Q: How does this 80-residue minibinder sit on its target, a RelE/ParE family toxin from a Verrucomicrobiota type II toxin-antitoxin system?

Target: MKRKPSISGRAEADLTNQYRWYLDNAGEAVAERFLAEFDATVERLAQVPELGRRRRFRDPELTGLRSVAVRGRFGAHLIFYRASEAEVSIERVMHGSRDLPQRLREAPEGYPPHD

Starting design: MTREEAERIVRLLRDYEYLETLGKMNVEELRERIALLAEALKFLIETGADEDDIILVKSVIFFAEDILPVVIEEERRRRQ

Structure prediction before any mutation:
């Protein structure tokens, strides 16, 4: 039996921001492909939650995080997630840059969303 | 290509704003950058570099290749 995936509000904002960027800079086809590859990667995580590498950040708020690259051509985007016996929780989706601990703690642009 | 050059390129790609920089390049700049990154990728693979670095460089090449047709078309339209 596979774990149930969930996507946090912050991860949804991350995705929206990156989708908009691709839409503006590379066109709709690339933006849609990004989402499709993200979804496929999450499906794989539901089956094999240990797929991603364990991240060992010093910040206690970041304990238990794993990361995996989005499938296909989008591997610069890392999915940060936690897994339990029942659930895979997608916490953030972001470019694998320097200063990841700080970036993971910061709210995505436009989060929380406005009314 | 030297190890120092490849390492400098990897550090550049880990800059938070690098994708924004790519989005502002013209056709010639993008082509030159793709070629540079391909050379760095070859070096990193041949020397057994950290897989995270290899994945990063490869994915930025793909990203640049994905925006290149849009920039080409924009430049072509300006000439008409």

A: It has no reliably defined placement. All structures here are computed, so every effect on binding is a prediction rather than a measurement.

Q: Each step is built on the running best and compared with it. What does S59F/F62Y do in the binder's helix 4?

A: Ser59 and Phe62 have no assignable partners. With the swaps, predicted affinity is lower. The placement remains uncertain, so contacts cannot explain the decline, and the starting design stays.

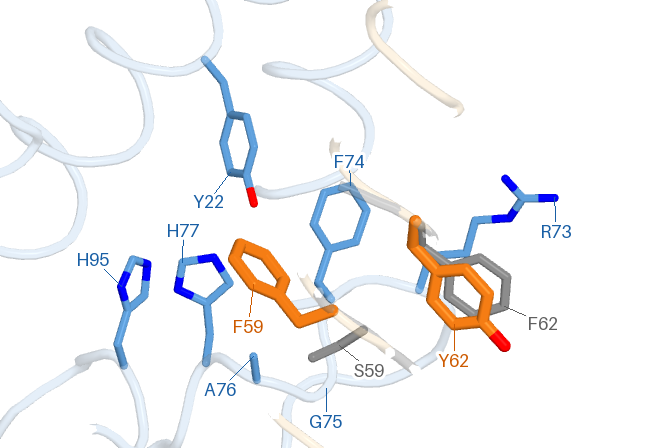
S59F/F62Y near target Arg73, Phe74 and Ala76, with old side chains gray, new ones orange and target residues blue. Throughout, dashed lines are the polar contacts of just the one model drawn; the discussion ignores those that don't recur across predictions.

Q: What about R14N/I55R, in helices 1 and 4?

A: Neither Arg14 nor Ile55 has dependable contacts. Predicted affinity increases greatly, making this the running best. The binder now settles into place, with its Asn14 hydrogen bonding to target Ser97 and the backbone of Ser97 and Arg98. Binder Arg55 only grazes the patch around target Gly75. A small, neutral amide plausibly suits the positive loop better than arginine, though neither swap is tested alone.

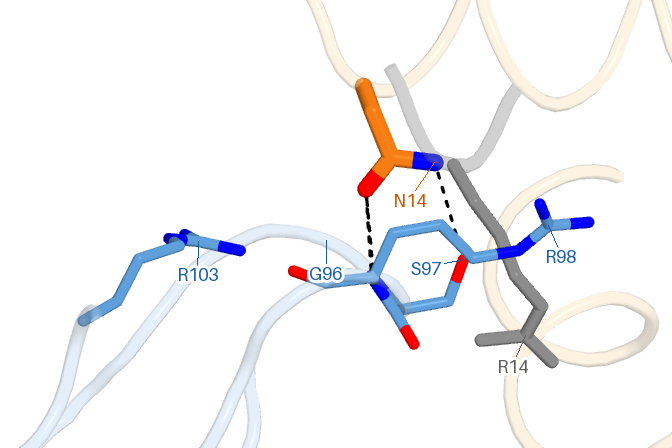
R14N beside target Gly96, Ser97 and Arg98.

Q: How does N14E/L56D fare from there?

A: Binder Asn14 bonds to that loop, while Leu56, in helix 4, rests against target Ala76, Gly96 and Ser97. The pair is predicted to be very damaging. The binder loses its defined position, perhaps because charged groups are costly to bury against this backbone-rich surface.

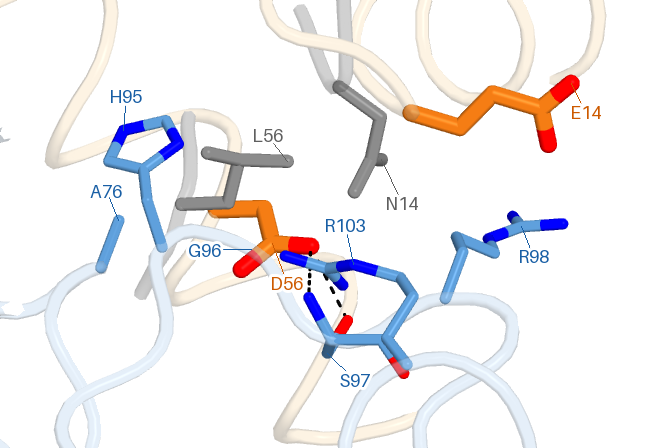
N14E/L56D with target Ala76, Gly96, Ser97 and Arg98.

Q: And D53E/L56I, both in helix 4?

A: Binder Asp53 hydrogen bonds to target Ser97 and forms a salt bridge with Arg98, beside the leucine's patch. Predicted affinity is much lower. Glu53 keeps the bridge without the hydrogen bond, and Ile56 reaches only target Gly96. Side-chain length and branching seem to matter even when the chemistry is conserved.

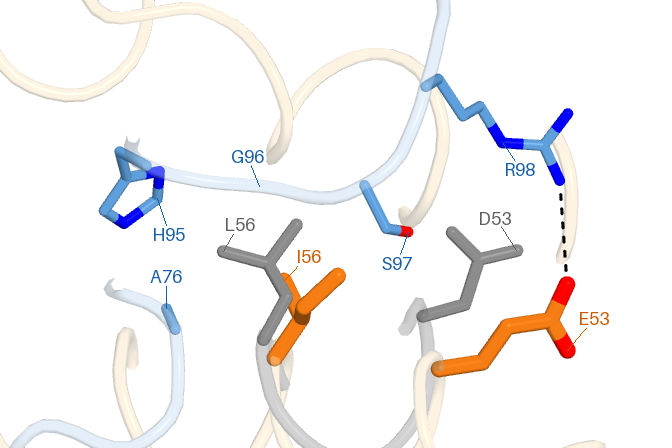
D53E/L56I near target Gly96, Ser97 and Arg98.

Q: What happens with G23R/F62E?

A: Gly23, in binder helix 2, has no stable partner. Phe62, in helix 4, lies against target Arg73 and bonds to it through its own backbone. Predicted affinity is higher, and both swaps carry forward. Glu62 keeps those contacts, and Arg23 brushes target Asn25. Charge attraction to target Arg73 may contribute, but the credit cannot be divided.

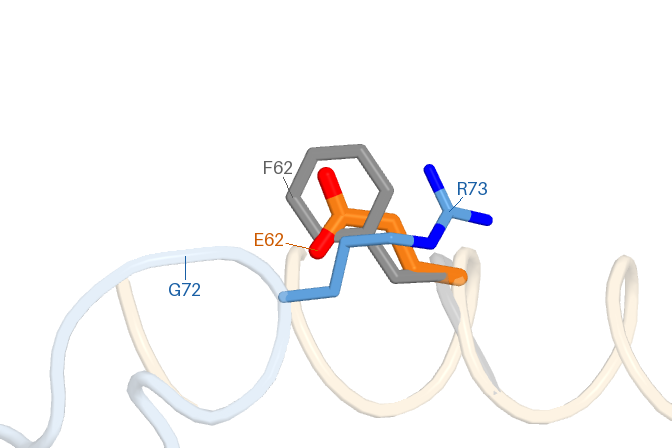
F62E beside target Gly72 and Arg73.

Q: Does R11Q/E65Q change anything?

A: Binder Arg11, in helix 1, sits near the likewise positive target Arg98, and Glu65, in helix 4, skims target Arg73. The swaps are predicted to be tolerated, with no clear gain, so the running best stays. Gln11 lightly meets target Arg98, while Gln65 has no lasting contact. Relieved repulsion may offset lost attraction, or both may matter little.

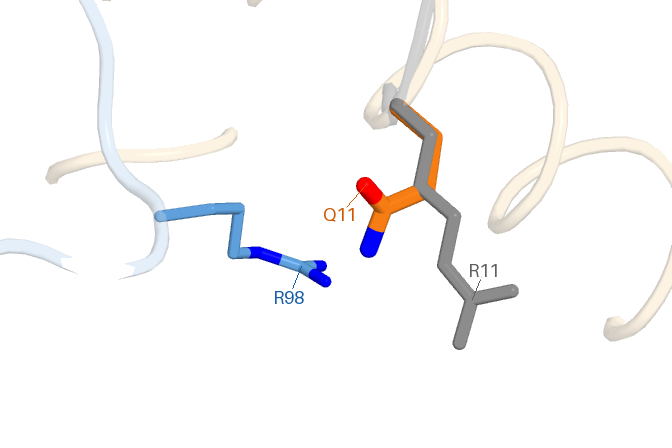
R11Q next to target Arg98.

Q: What about L13V/S59N?

A: Binder Leu13, in helix 1, just reaches target His95. Ser59 bonds to the backbone of target Arg73 and rests on Ala76. Predicted affinity decreases sharply. Val13 makes a backbone bond to target His95, Asn59 bonds to target Gly75 instead, and binder Glu20 loses target Trp21. The longer amide may disturb a close fit.

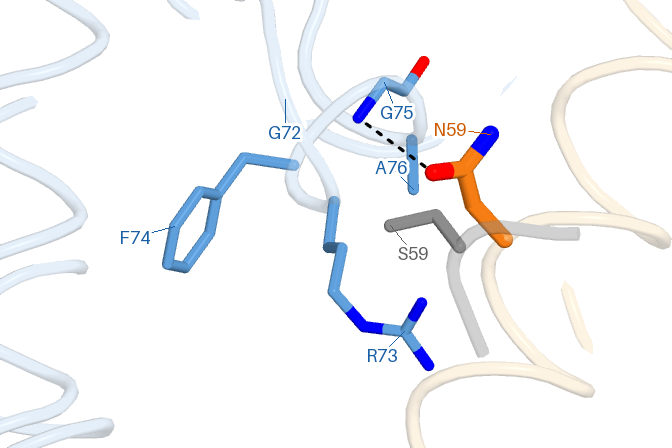
S59N with target Arg73, Gly75 and Ala76.

Q: How does N14E/R23G compare?

A: Binder Asn14 bonds to target Ser97 and Arg98, whereas Arg23 only brushes target Asn25. Predicted affinity is far lower. Glu14 retains the loop bonds and Gly23 has no steady partner, so local contacts explain little. Losses elsewhere, including binder Glu20's bond to target Trp21, may contribute.

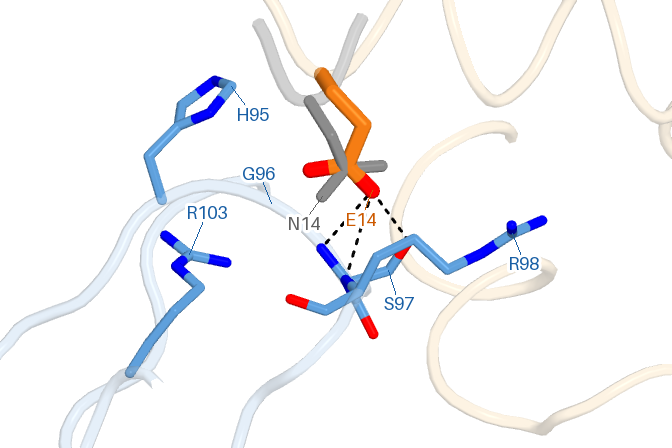
N14E beside target His95, Ser97 and Arg98.

Q: And L56N/S59Q?

A: Binder Leu56 lies on target Gly96, and Ser59 engages target Arg73 and Ala76. This step is predicted to be severely damaging. No dependable placement remains, suggesting that this face of helix 4 needs its nonpolar contact, its small serine, or both.

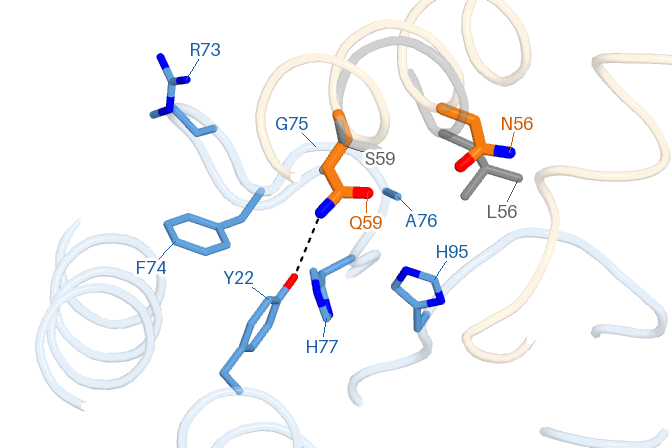
L56N/S59Q near target Arg73, Gly75 and Ala76.

Q: What does E20A/D66N do?

A: Glu20, in binder helix 2, hydrogen bonds to target Trp21. Asp66, in helix 4, touches target Val30 and forms a salt bridge with Arg73. Predicted affinity decreases. Ala20 lies against target Trp21 and Asn25, and Asn66 against target Arg73, but simple contact apparently cannot replace the polar interactions.

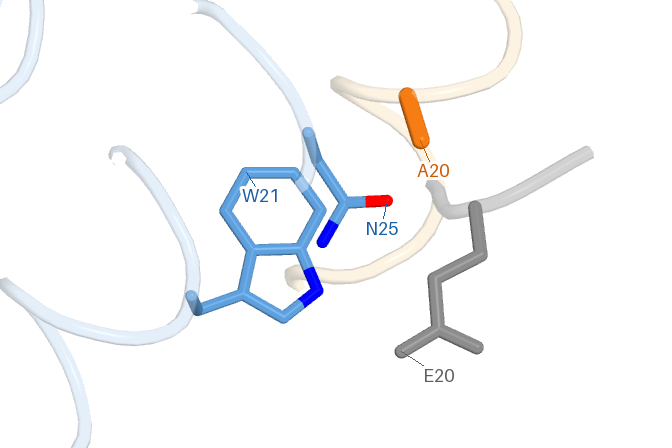
E20A with target Trp21 and Asn25.

Q: How about Y16R/L56I?

A: Tyr16, in binder helix 2, bonds to target Gln18 and nestles against Trp21 and His95, while binder Leu56 meets target Gly96. Predicted affinity is lower. Arg16 retains only target Trp21, although Ile56 touches target Ala76, Gly96 and Ser97. Either the missing ring or the altered branching could be responsible.

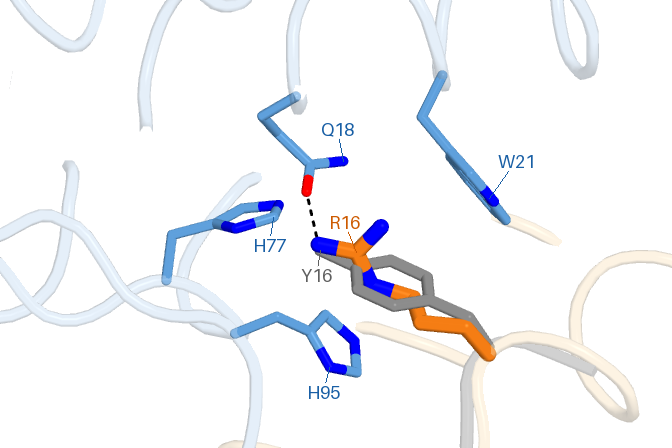
Y16R among target Gln18, Trp21 and His95.

Q: What follows from D50E/R55I?

A: Asp50, in a binder loop, forms a salt bridge with target Arg53. Binder Arg55 rests on target Ala69 and Gly75, close to the target's own Arg55. Predicted affinity decreases greatly. Glu50 hardly reaches target Arg53, and Ile55 keeps only target Gly75. These losses, along with hydrogen bonds broken elsewhere, probably outweigh any relief from repulsion.

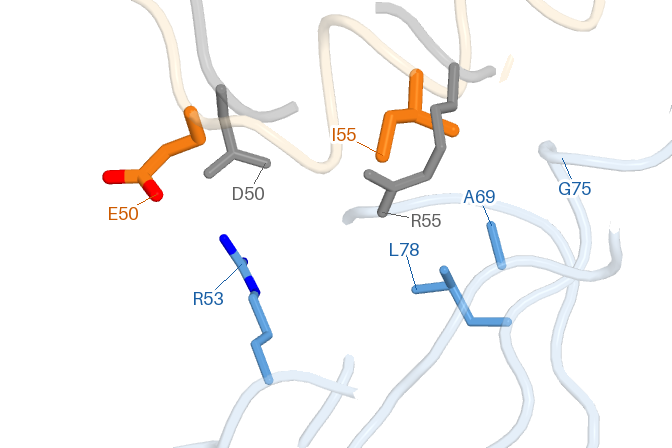
D50E/R55I near target Arg53, Ala69 and Gly75.

Q: And R23K/D53P?

A: Binder Arg23 grazes target Asn25, while Asp53 holds target Ser97 and Arg98. Predicted affinity is much lower, and the binder's position becomes uncertain. Proline is the likelier cause, since it removes the charge and lacks the backbone NH that helices use for hydrogen bonding.

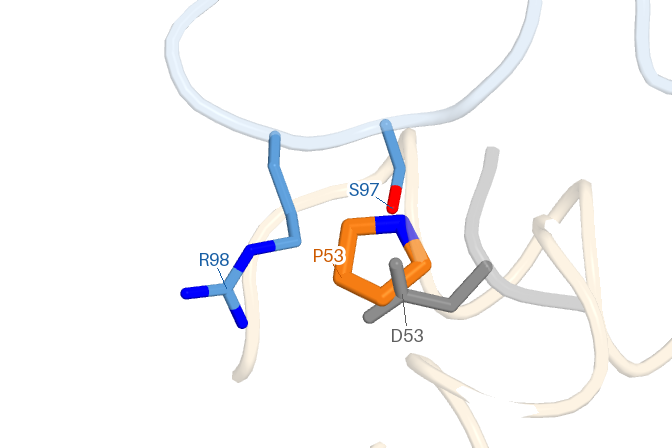
D53P beside target Ser97 and Arg98.

Q: What happens with E7Q/Y16R?

A: Glu7, in binder helix 1, forms a salt bridge with target Arg98, and Tyr16 meets target Gln18, Trp21 and His95. Predicted affinity is essentially unchanged, and the running best stays. Gln7 hydrogen bonds to target Arg98, and this time Arg16 keeps the tyrosine's partners. The ring thus seems dispensable, which casts suspicion on L56I in the earlier pairing.

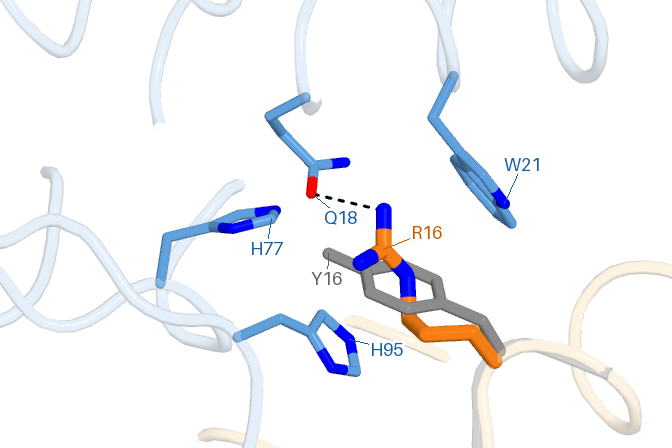
Y16R with target Gln18, Trp21, His77 and His95.

Q: How does V10M/E20P fare?

A: Val10, in binder helix 1, leans on target Arg98, and Glu20 bonds to target Trp21. The swaps are predicted to be damaging. Met10 only skims target Ser97 and Arg98. Pro20 touches target Trp21, Tyr22 and Asn25, but loses the hydrogen bond and may strain helix 2.

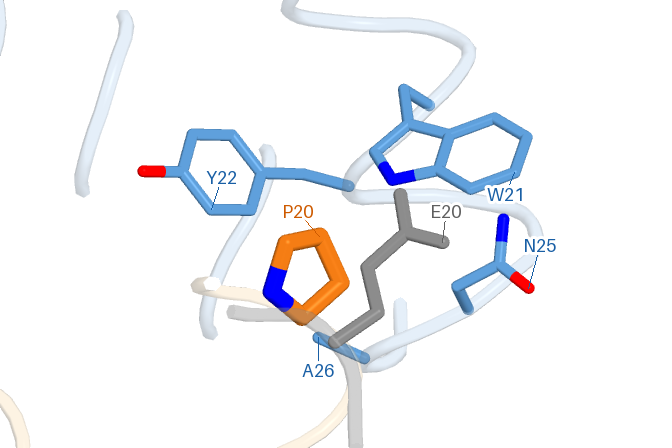
E20P near target Trp21, Tyr22 and Asn25, with the old binder overlaid on the new pose.

Q: What about E62P/I67N in helix 4?

A: Binder Glu62 makes a backbone bond to target Arg73, and Ile67 covers target Ala26. Predicted affinity decreases. Pro62 touches the arginine without bonding, and Asn67 has no stable partner. Helix distortion and the lost nonpolar contact are both plausible causes.

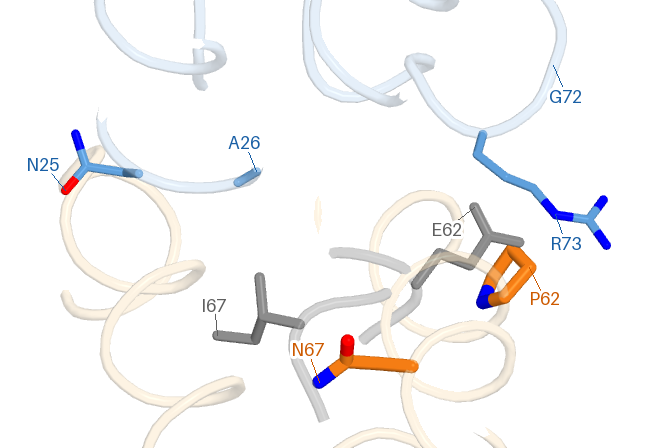
E62P/I67N with target Ala26 and Arg73.

Q: And E62F/V70L, along the same helix?

A: Binder Glu62 engages target Arg73, while Val70 makes no consistent contact. This pair is predicted to be advantageous and becomes the running best. Phe62 lies against target Arg73, and the longer Leu70 reaches target Ala26, probably extending the nonpolar interface. Since opposite swaps at position 62 both accompany gains, their companion swaps may matter more.

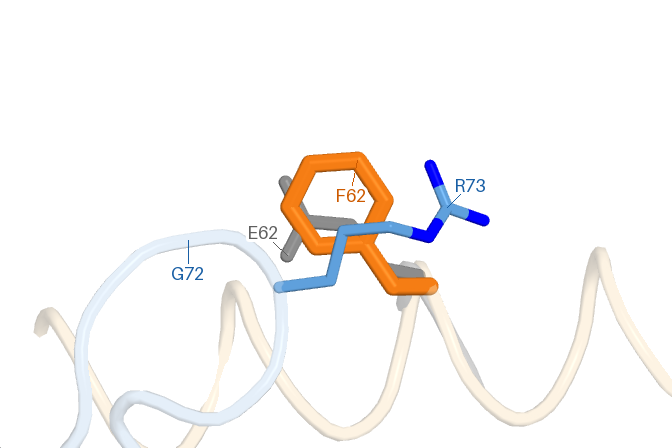
E62F beside target Gly72 and Arg73.

Q: What does L19F/L56H do to that design?

A: Leu19, in binder helix 2, contacts target Trp21, and Leu56 now rests on target Ala76. Predicted affinity is lower. Phe19 adds target Tyr22 and His56 keeps target Ala76, but the binder shifts and its Glu7 loses the bridge to target Arg98. The rings may be too bulky for the previous fit.

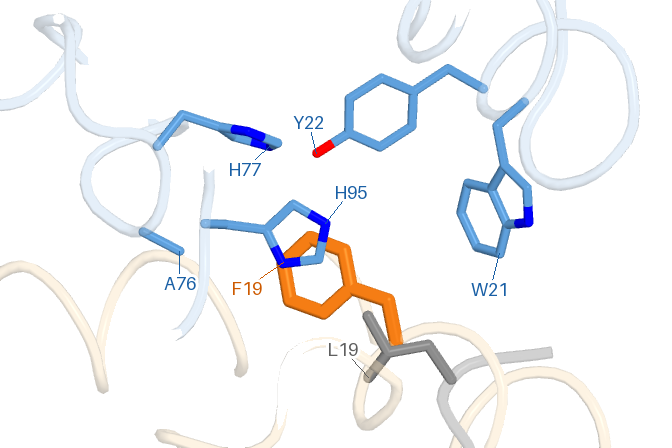
L19F near target Trp21 and Tyr22.

Q: How about L19I/D52F?

A: Binder Leu19 touches target Trp21, and Asp52, in helix 4, forms salt bridges with target Arg53 and Arg55. Predicted affinity decreases steeply. Ile19 keeps its partner, while Phe52 spreads across target Ala76, Leu78, Gly96 and Ser97. Broader contact apparently cannot make up for the lost charge pairing.

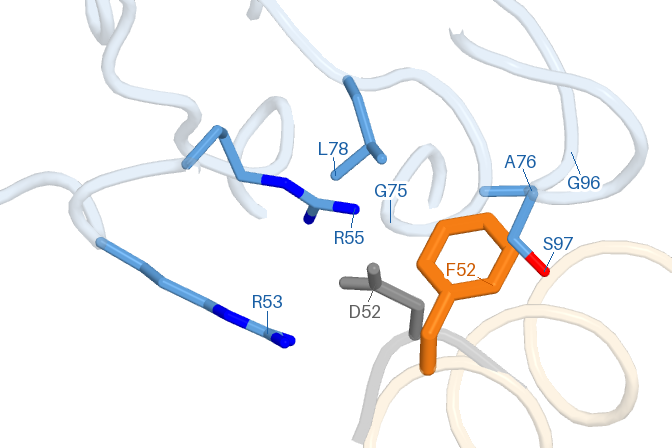
D52F among target Arg53, Arg55, Ala76 and Leu78.

Q: Which design ranks highest overall?

A: The one carrying R14N/G23R/I55R/V70L, with Phe62 restored. Its interface is confidently modelled, and its predicted affinity is far higher than the start's.

Final design: MTREEAERIVRLLNDYEYLETLRKMNVEELRERIALLAEALKFLIETGADEDDIRLVKSVIFFAEDILPLVIEEERRRRQ

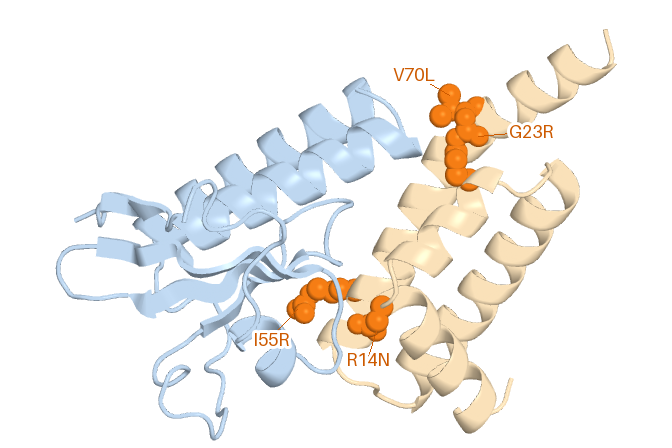
The final complex, with the target pale blue, the binder pale orange and side chains that differ from the start as orange spheres.

Q: What does this target want from a binder?

A: The swaps come in pairs, so individual preferences are inferred. The predictions favor short acids facing arginines: binder Asp50 and Asp52 at target Arg53, with Asp52 also reaching target Arg55, binder Asp53 at target Arg98, and binder Asp66 at target Arg73. They favor compact hydrogen bonders, binder Asn14 and Ser59, against the target's loop backbone, with binder Arg55 and Leu56 lying near target Gly75 and Ala76.

Along the target helix from Trp21 to Ala26, they favor binder Glu20's hydrogen bond and nonpolar contact from binder Leu19, Ile67 and Leu70, alongside the unvaried Phe63. Binder positions 7, 11, 16 and 65 look more permissive, and 62 accepts phenylalanine or glutamate. The predictions argue against helical prolines, longer side chains at 14, 50, 53 or 59, replacing Leu56, and trading Asp52's salt bridges for bulk.